# Point mutations in a minibinder against an Acetobacter DUF4142 protein

The target is a DUF4142 domain-containing protein from Acetobacter.

Target sequence: MNIVKKITTAAILGGLTACAMSPPPAPPTPPAPPSLSAADTTFVQTVAEANLTEVALGKIALTNAGTSGVKSFAQHAISEHTSAENRLTTIASAHGITLPTAPNEDDQKTITTLGGIKGAKFDKAYIANAIESHTNAVKLAGDEADTTSDADLKSFATDFQKIAQAHLEAAEALKNHKGHPSVYRGKRHVHAH

Starting binder sequence: MRPPSPIMLDILRLEAKEFLEDYRDLRRAAERRGKPLSAENRENLVEFARSILEIAAKFTGLPPEDQALFRRVEELAARVRAES

The predicted pose of the binder on its target:
Amino acid sequence: MNIVKKITTAAILGGLTACAMSPPPAPPTPPAPPSLSAADTTFVQTVAEANLTEVALGKIALTNAGTSGVKSFAQHAISEHTSAENRLTTIASAHGITLPTAPNEDDQKTITTLGGIKGAKFDKAYIANAIESHTNAVKLAGDEADTTSDADLKSFATDFQKIAQAHLEAAEALKNHKGHPSVYRGKRHVHAH
Amino acid sequence: MRPPSPIMLDILRLEAKEFLEDYRDLRRAAERRGKPLSAENRENLVEFARSILEIAAKFTGLPPEDQALFRRVEELAARVRAES
């Protein structure tokens, strides 16, 4: 049992004298968070849409990638963009911002295109797209971290920039990487005679 | 040079462990047949090791266990090259 439960029980039993008197004024309501700027709102909505896109592409990569290195990249992209989106949802809720629930039209075209290719061809296109999107994300998050007046958003943008930079570095290293075939070649070549 | 990100380190660890498994499995298969590794298997092992080690060489501050893992990859690839 904790102290809160004991205090509640005591309060129930001891209230007689207090009932005869006017209640004290309520404590002041904490100030509402400052409204986000138009630029902050655009950042939140842009990153939320990007997180949805990266999770969708990552899920496709779990089946369509030709190498275990690219599949491992995809696992991190799903996990870390999902966590980023959950944290961003909390910020958006606190400021009454509506988030997108699906990738935009251009990103949906990318998702459809990558969904139709597999193996080395998938890896090349997926990694090229990852380099472009994370280069943009690093800049976008850095600019937001430098300019926002909202402390939670500054902390988020700073952390998101670090995640995006780590993803960019990994994608750049995987560009042209031959890696271990995750599905086909490993089993056939291991048993080759 | 700087330390690898957690994502990059996980990728390198995964591929290094897969190299070690491939090396072991191919060696055991060759021993059972009484034959050396095929030229194709030697080329594939050497190229796989090379791609791992080229990426790992871009970083500093690797944990000691990962340094040992990549040295082992290098050692085994060198043995395969010497058999050509």
């Amino acid at each position: 049992m904790n102290i809160v439960k004991k205090i509640t029980t005591a309060a129930i039993l001891g209230g007689l004298t207090a009932c005869a008197m006017s209640p004290p004024p309520a404590p002041p309501t904490p100030p509402a968070p400052p409204s986000l700027s138009a630029a902050d709102t655009t950042f939140v909505q842009t990153v939320a849409e990007a997180n949805l896109t990266e999770v969708a592409l990552g899920k496709i990569a779990l089946t369509n990638a030709g190498t275990s290195g690219v599949k491992s990249f995809a696992q991190h992209a799903i996990s870390e963009h999902t966590s980023a989106e959950n944290r961003l949802t909390t910020i958006a809720s606190a400021h009454g911002i509506t988030l997108p629930t699906a990738p935009n039209e251009d990103d949906q075209k990318t998702i459809t295109t990558l969904g139709g290719i597999k193996g080395a061809k998938f890896d090349k296109a997926y990694i090229a797209n990852a380099i472009e999107s994370h280069t943009n994300a690093v800049k976008l998050a850095g600019d937001e971290a430098d300019t926002t007046s909202d402390a939670d958003l500054k902390s988020f943008a700073t952390d998101f920039q670090k995640i995006a930079q780590a993803h960019l570095e990994a994608a750049e290293a995987l560009k042209n990487h031959k890696g271990h075939p995750s599905v086909y070649r490993g089993k056939r070549h291991v048993h080759a005679h | 040079m700087r330390p690898p990100s957690p994502i990059m380190l996980d990728i390198l660890r995964l591929e290094a462990k897969e190299f070690l498994e491939d090396y072991r499995d191919l060696r055991r298969a060759a021993e059972r047949r009484g034959k050396p590794l095929s030229a194709e298997n030697r080329e594939n092992l050497v190229e796989f090791a090379r791609s791992i080690l080229e990426i790992a060489a871009k970083f500093t501050g690797l944990p000691p266990e990962d340094q040992a893992l990549f040295r082992r990859v290098e050692e085994l690839a060198a043995r395969v090259r010497a058999e050509s």

All structures and changes in binding described here come from computation, not from experiment.

## 1. F48L

The binder mutation F48L scores about level with the starting design, which remains the baseline. In helix 2, F48 rests against the target's loop residues G179 and H180. Leucine meets H180 and P181 instead, the binder shifts, and its E47 leaves target K178. The aromatic ring appears dispensable here.

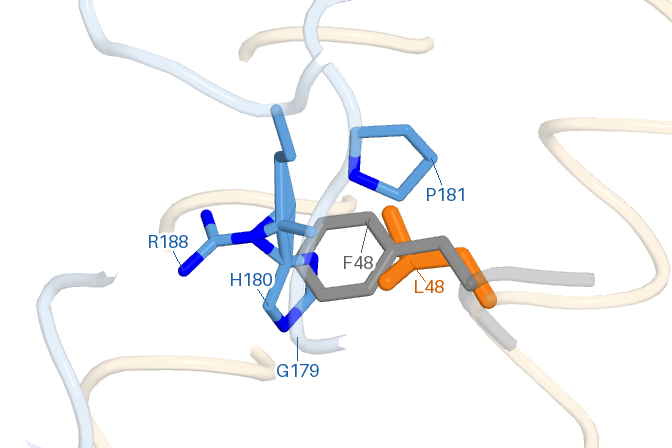
F48L beside target G179, H180, P181 and R188, with the old side chain in gray, the new one in orange and target residues in blue. In every panel, a dashed line is a polar contact in that particular model; the text counts only contacts that most of the models share.

## 2. E47D

E47D is predicted to be harmless but brings no gain, so it is not kept. The glutamate in binder helix 2 lies against target K178, whereas the shorter aspartate finds no lasting partner. That contact probably contributes little in this design.

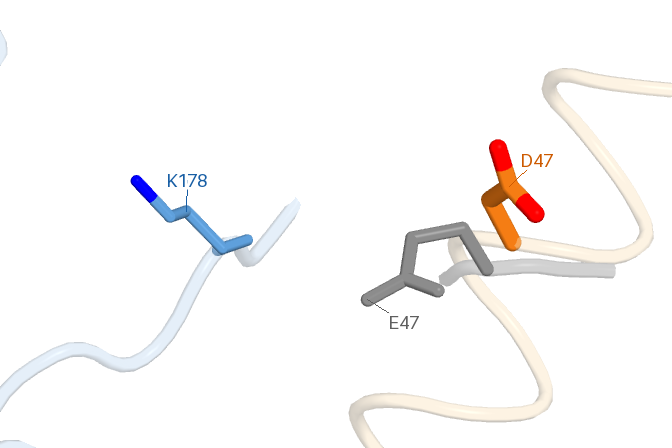
E47D shown with target K178.

## 3. L14F

The L14F candidate scores about the same as the baseline and is set aside. In binder helix 1, L14 touches target S68, and phenylalanine also reaches S72. The binder moves: its I7 trades target F73 and A170 for E80, its E15 meets target S68, and its D10 loses a hydrogen bond to target H76. These gains and losses may roughly cancel.

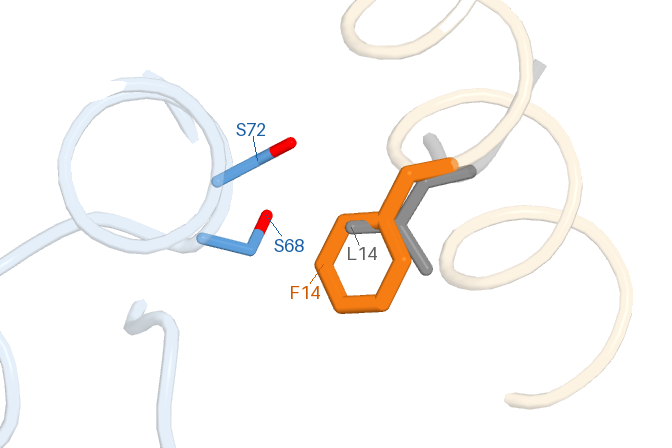
L14F with target S68 and S72.

## 4. R33K

R33K is predicted to be neutral, and the baseline stands. The arginine in binder helix 1 leans on H193, the target's last residue, while lysine makes no stable contact. The salt bridge from binder R2 to target E169 also disappears, as does the contact of binder E47 with target K178, suggesting that none of these is essential.

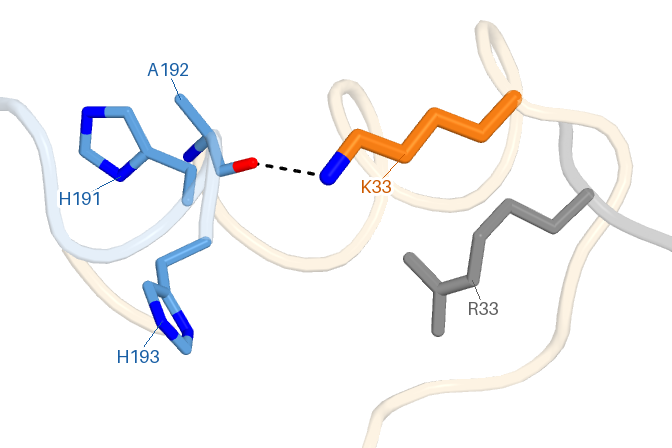
R33K near target H191, A192 and H193.

## 5. D10Y

D10Y scores below the baseline and is dropped. The aspartate in binder helix 1 both touches target H76 and hydrogen-bonds to it. Tyrosine stays in contact but loses the bond, while binder I7 and E47 part from target A170 and K178, respectively. A compact carboxylate seems a better partner for this histidine than a bulky ring.

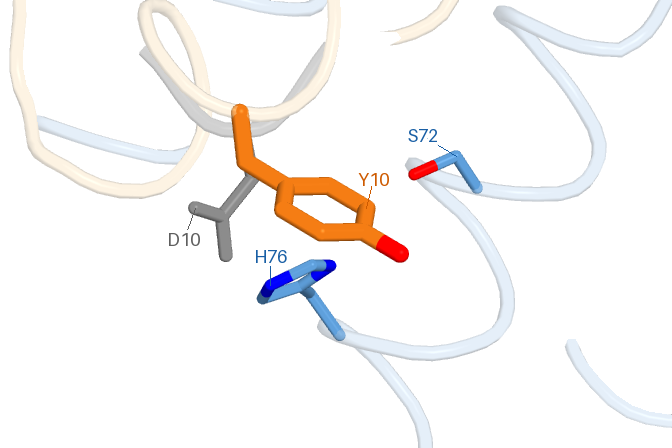
D10Y alongside target S72 and H76.

## 6. M8F

M8F is predicted to be very harmful and is discarded. In binder helix 1, M8 lies over A170 and A173 of a target helix. The mutant cannot be placed reliably on the target, so its contacts are unknown. Flexible methionine plausibly adapts to these small alanines, where a rigid ring would hold the helices apart.

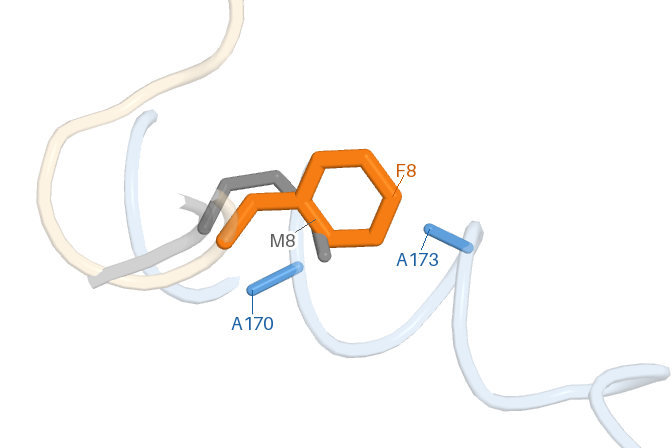
M8F with target A170 and A173.

## 7. F48V

With F48V, the candidate scores on a par with the baseline, and phenylalanine stays. Binder F48 covers target G179 and H180, whereas valine reaches only H180. Together with the leucine result, this suggests that a smaller hydrophobic side chain against H180 is enough.

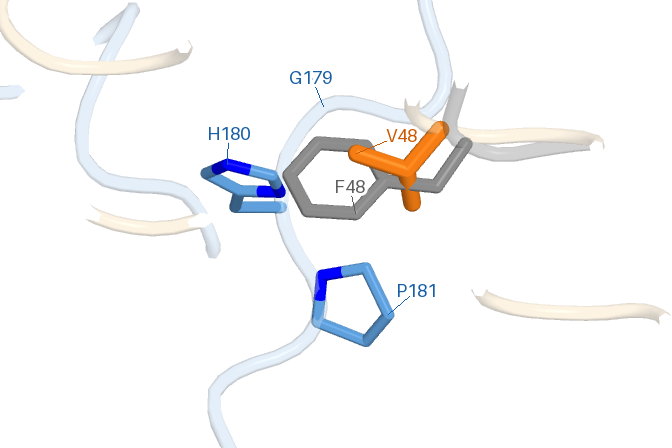
F48V next to target G179, H180 and P181.

## 8. D22N

D22N scores above the baseline and is carried forward. The aspartate in binder helix 1 hydrogen-bonds to target H180, whereas asparagine bonds to target R188. As the binder repositions, its E15 takes over H180 and gives up a bond to the target's G69 backbone. Binder M8 moves from target A170 to E169, binder I11 picks up A170, and binder E18 loses its bond to target S68.

The mutation removes a charge with almost no change in size. The benefit may come from the new bond or from the wider rearrangement, and this candidate cannot separate them.

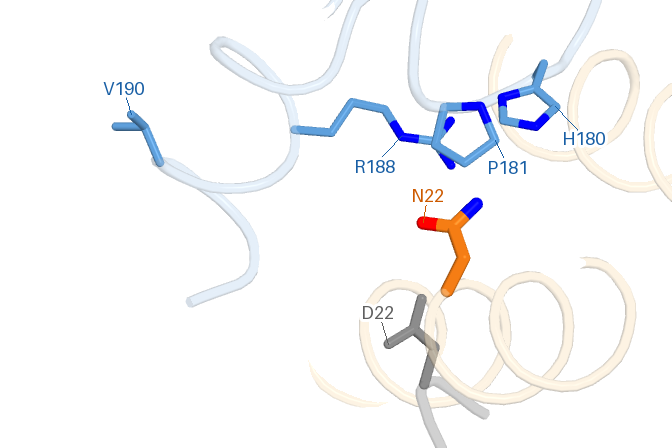
D22N among target H180, P181, R188 and V190.

## 9. E47Y

Added to the D22N baseline, E47Y is predicted to be harmful and is not retained. Binder E47 sits against target K178, but tyrosine settles on H180. The binder shifts, losing the bond from its E15 to H180 and the contact of its N44 with target G179. Since aspartate is tolerated at position 47 without reaching K178, the likelier problem is the ring intruding around H180.

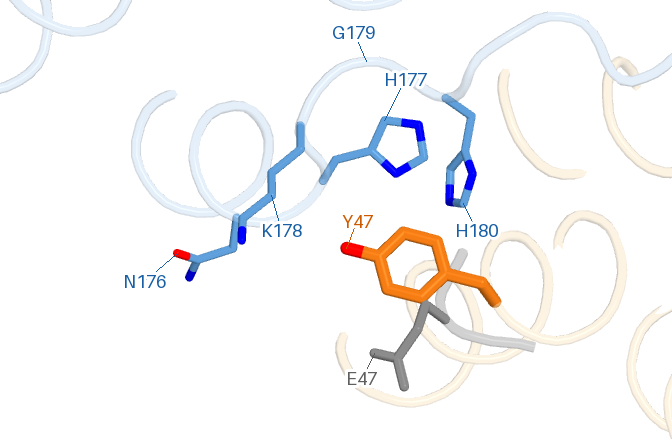
E47Y with the target stretch from N176 to H180.

## 10. I11K

I11K scores far below the baseline and is rejected. In binder helix 1, I11 nestles among target F73, A170 and L174, a hydrophobic patch spanning two helices. No dependable model of the complex emerges with lysine. The probable cause is the cost of burying a charge among nonpolar residues that cannot replace its surrounding water.

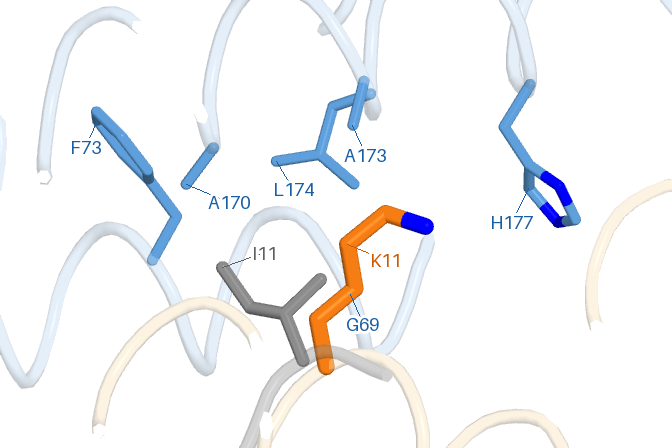
I11K with target residues including F73, A170 and L174.

## 11. N22Q

N22Q is predicted to be strongly harmful, so asparagine remains. The hydrogen bond from binder N22 to target R188 gives way to glutamine contacts with target V183 and R185. In the shifted complex, binder I7 gains target H167 and binder M8 returns from target E169 to A170. Binder E15 and N44, however, lose target H180 and G179, respectively. Both side chains end in an amide, so glutamine's extra length is the likely difficulty.

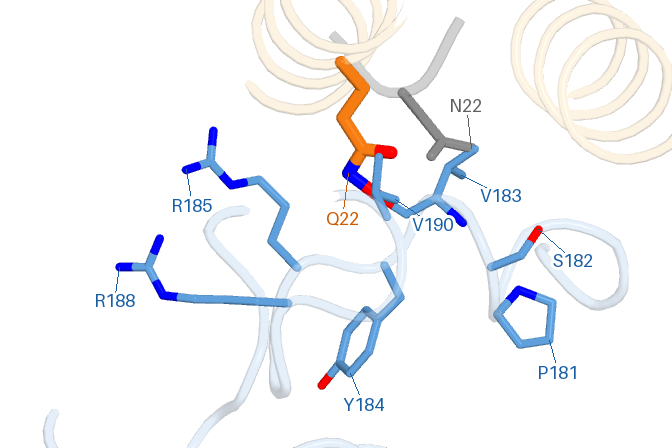
N22Q with target residues including V183, R185 and R188.

## 12. R2E

The charge reversal R2E is predicted to be harmless, with no advantage, and is not adopted. R2, in the binder's N-terminal loop, forms a salt bridge with target E169, while glutamate has no persistent contact. A salt bridge on a mobile terminus often contributes little, which may be the case here.

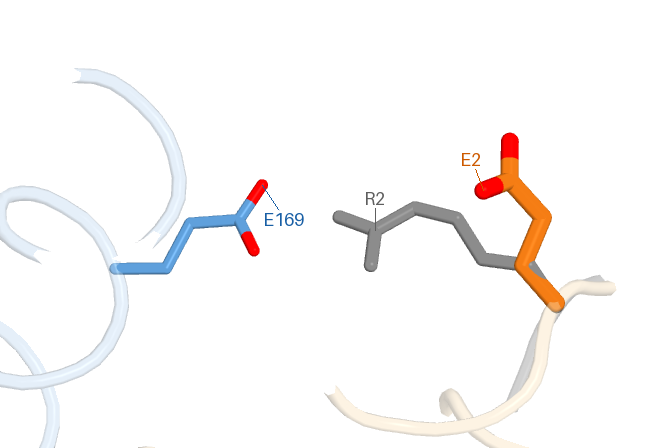
R2E shown with target E169.

## 13. N44T

The N44T candidate scores below the baseline and goes no further. In binder helix 2, N44 lies against target G179 and Y184, whereas threonine only grazes V183. The binder slips toward its starting contacts, with its E15 bonding to the target's G69 backbone instead of H180, and its M8 replacing its I11 at target A170. N44 may therefore help support the arrangement that accompanies D22N.

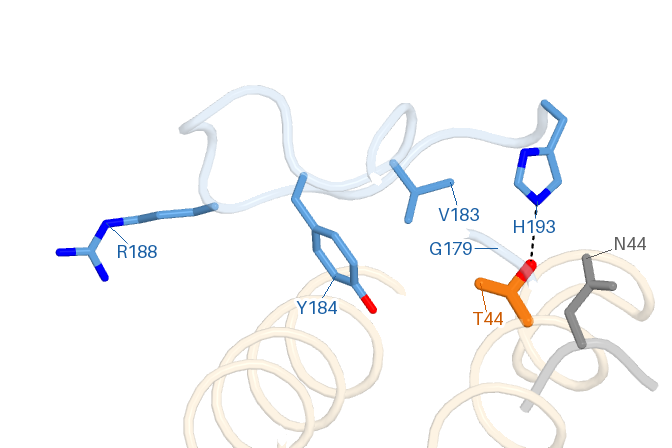
N44T near target G179, V183, Y184, R188 and H193.

## 14. L14A

L14A scores far above the baseline, which now becomes L14A/D22N. Like leucine, alanine touches target S68, so the differences lie elsewhere. Binder I7 gains contact with target H167, binder D10 settles against target H76, and binder E18 hydrogen-bonds to the backbone of S68. Binder N44 loses target G179.

Alanine is small and favors helices, and it may let helix 1 seat more closely. This fits the lack of gain with phenylalanine, although that candidate shows that added bulk need not bring a further penalty.

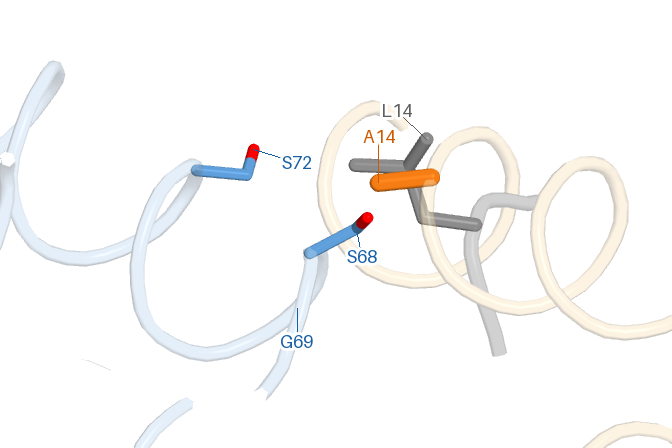
L14A beside target S68, G69 and S72.

## 15. I55T

I55T is predicted to be helpful, making L14A/D22N/I55T the baseline. The isoleucine in binder helix 2 contacts target A173 and H177. Threonine gives up A173 but stays against H177 and adds a hydrogen bond to it, and this pairing of hydroxyl and imidazole plausibly explains the gain.

Elsewhere, binder D10 gains a backbone hydrogen bond with target S72, and binder E47 meets target K178 and G179. A salt bridge from binder E18 to target R185 is lost, along with the contact of binder N44 with target Y184.

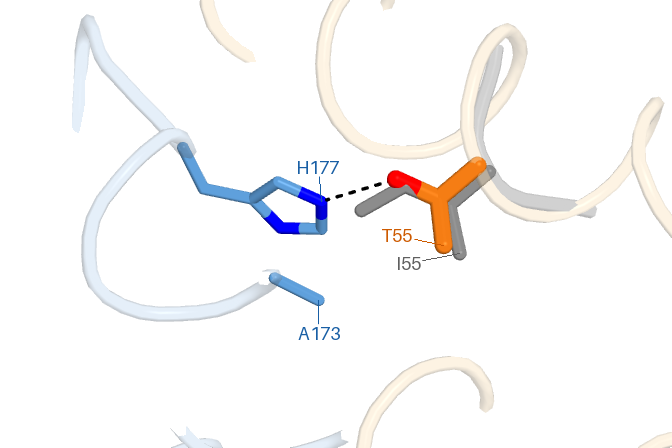
I55T with target A173 and H177.

## 16. I11V

I11V scores close to the new baseline and is not taken up. Valine keeps the isoleucine's contacts with target F73 and L174 and exchanges target A170 for S72. Set against the lysine result, this suggests that nonpolar character matters more than exact size at binder position 11.

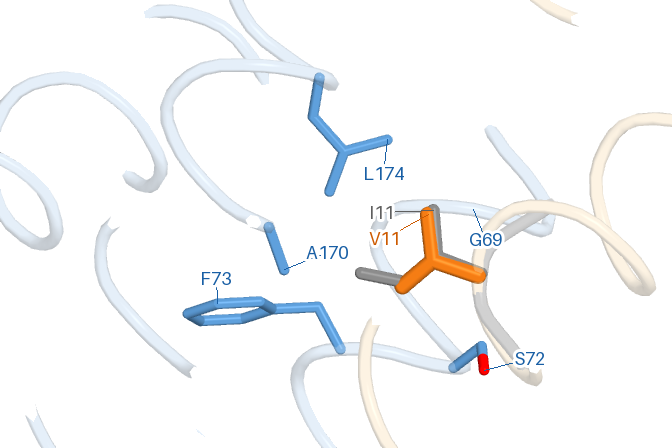
I11V among target G69, S72, F73, A170 and L174.

## 17. E15D

E15D is predicted to be harmful, and glutamate is kept. From binder helix 1, E15 lies along target H177 and hydrogen-bonds to both H177 and H180. Aspartate keeps the H177 bond but swaps H180 for the target's G69 backbone. Binder I11 gains G69, while binder E47 loses target K178, and binder F48 loses both its backbone bond with K178 and its contact with target P181. The charge is unchanged, so reach appears to be what matters.

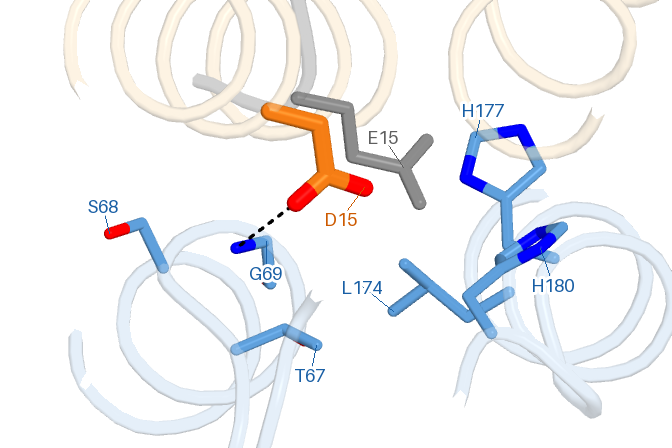
E15D with target residues including G69, H177 and H180.

## 18. R2K

R2K makes no appreciable difference to predicted binding, and the baseline is unchanged. Lysine preserves the salt bridge that binder R2 makes with target E169. Because glutamate is also tolerated without that bridge, the position seems largely indifferent to charge.

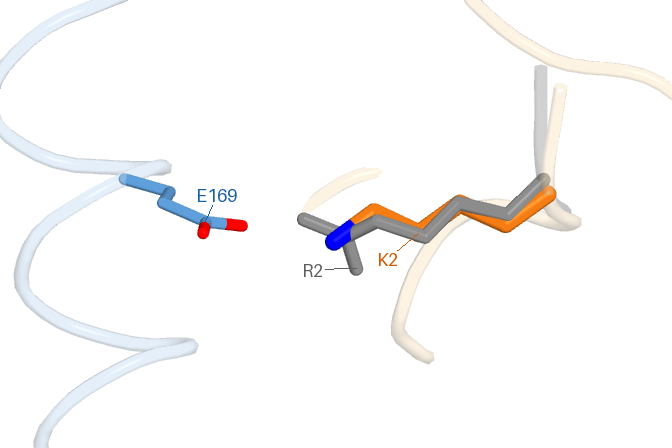
R2K alongside target E169.

## Final design

The best design is L14A/D22N/I55T. It scores far above the starting binder, and its interface is modelled with confidence.

Final binder sequence: MRPPSPIMLDILRAEAKEFLENYRDLRRAAERRGKPLSAENRENLVEFARSILETAAKFTGLPPEDQALFRRVEELAARVRAES

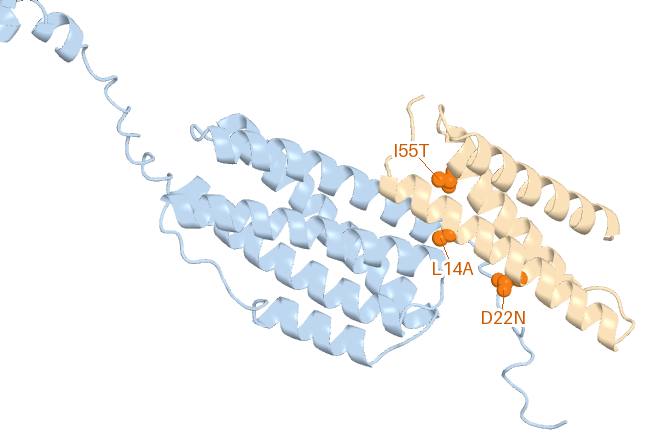
The final complex, with the target in pale blue, the binder in pale orange and the L14A/D22N/I55T side chains as orange spheres.

## What the target wants from a binder

The predictions favor a nonpolar face on binder helix 1, formed by I7, M8 and I11, against the target helices bearing F73, A170, A173 and L174. Binder position 11 accepts isoleucine or valine, and position 8 does much better with flexible methionine than with phenylalanine. I7 is well embedded in the model but untested. Beside this face, the favored binder residues are aspartate at 10, bonding to target H76, and a small alanine at 14, facing target S68.

Toward the target loop that begins at H177, the predictions favor polar side chains of the proper length. Binder E15 spans target H177 and H180, and binder T55 offers H177 a hydroxyl. Asparagine is preferred at binder position 22, although in the final model it rests against target P181, so its earlier bond to R188 may not be the reason. Asparagine also outperforms threonine at binder position 44, as tested while it still contacts the loop.

Binder positions 2, 33 and 48 tolerate the replacements tried, and 47 accepts aspartate. The predictions argue most strongly against lysine at 11, phenylalanine at 8 and glutamine at 22, and they also disfavor tyrosine at 10 or 47 and a shortened acid at 15.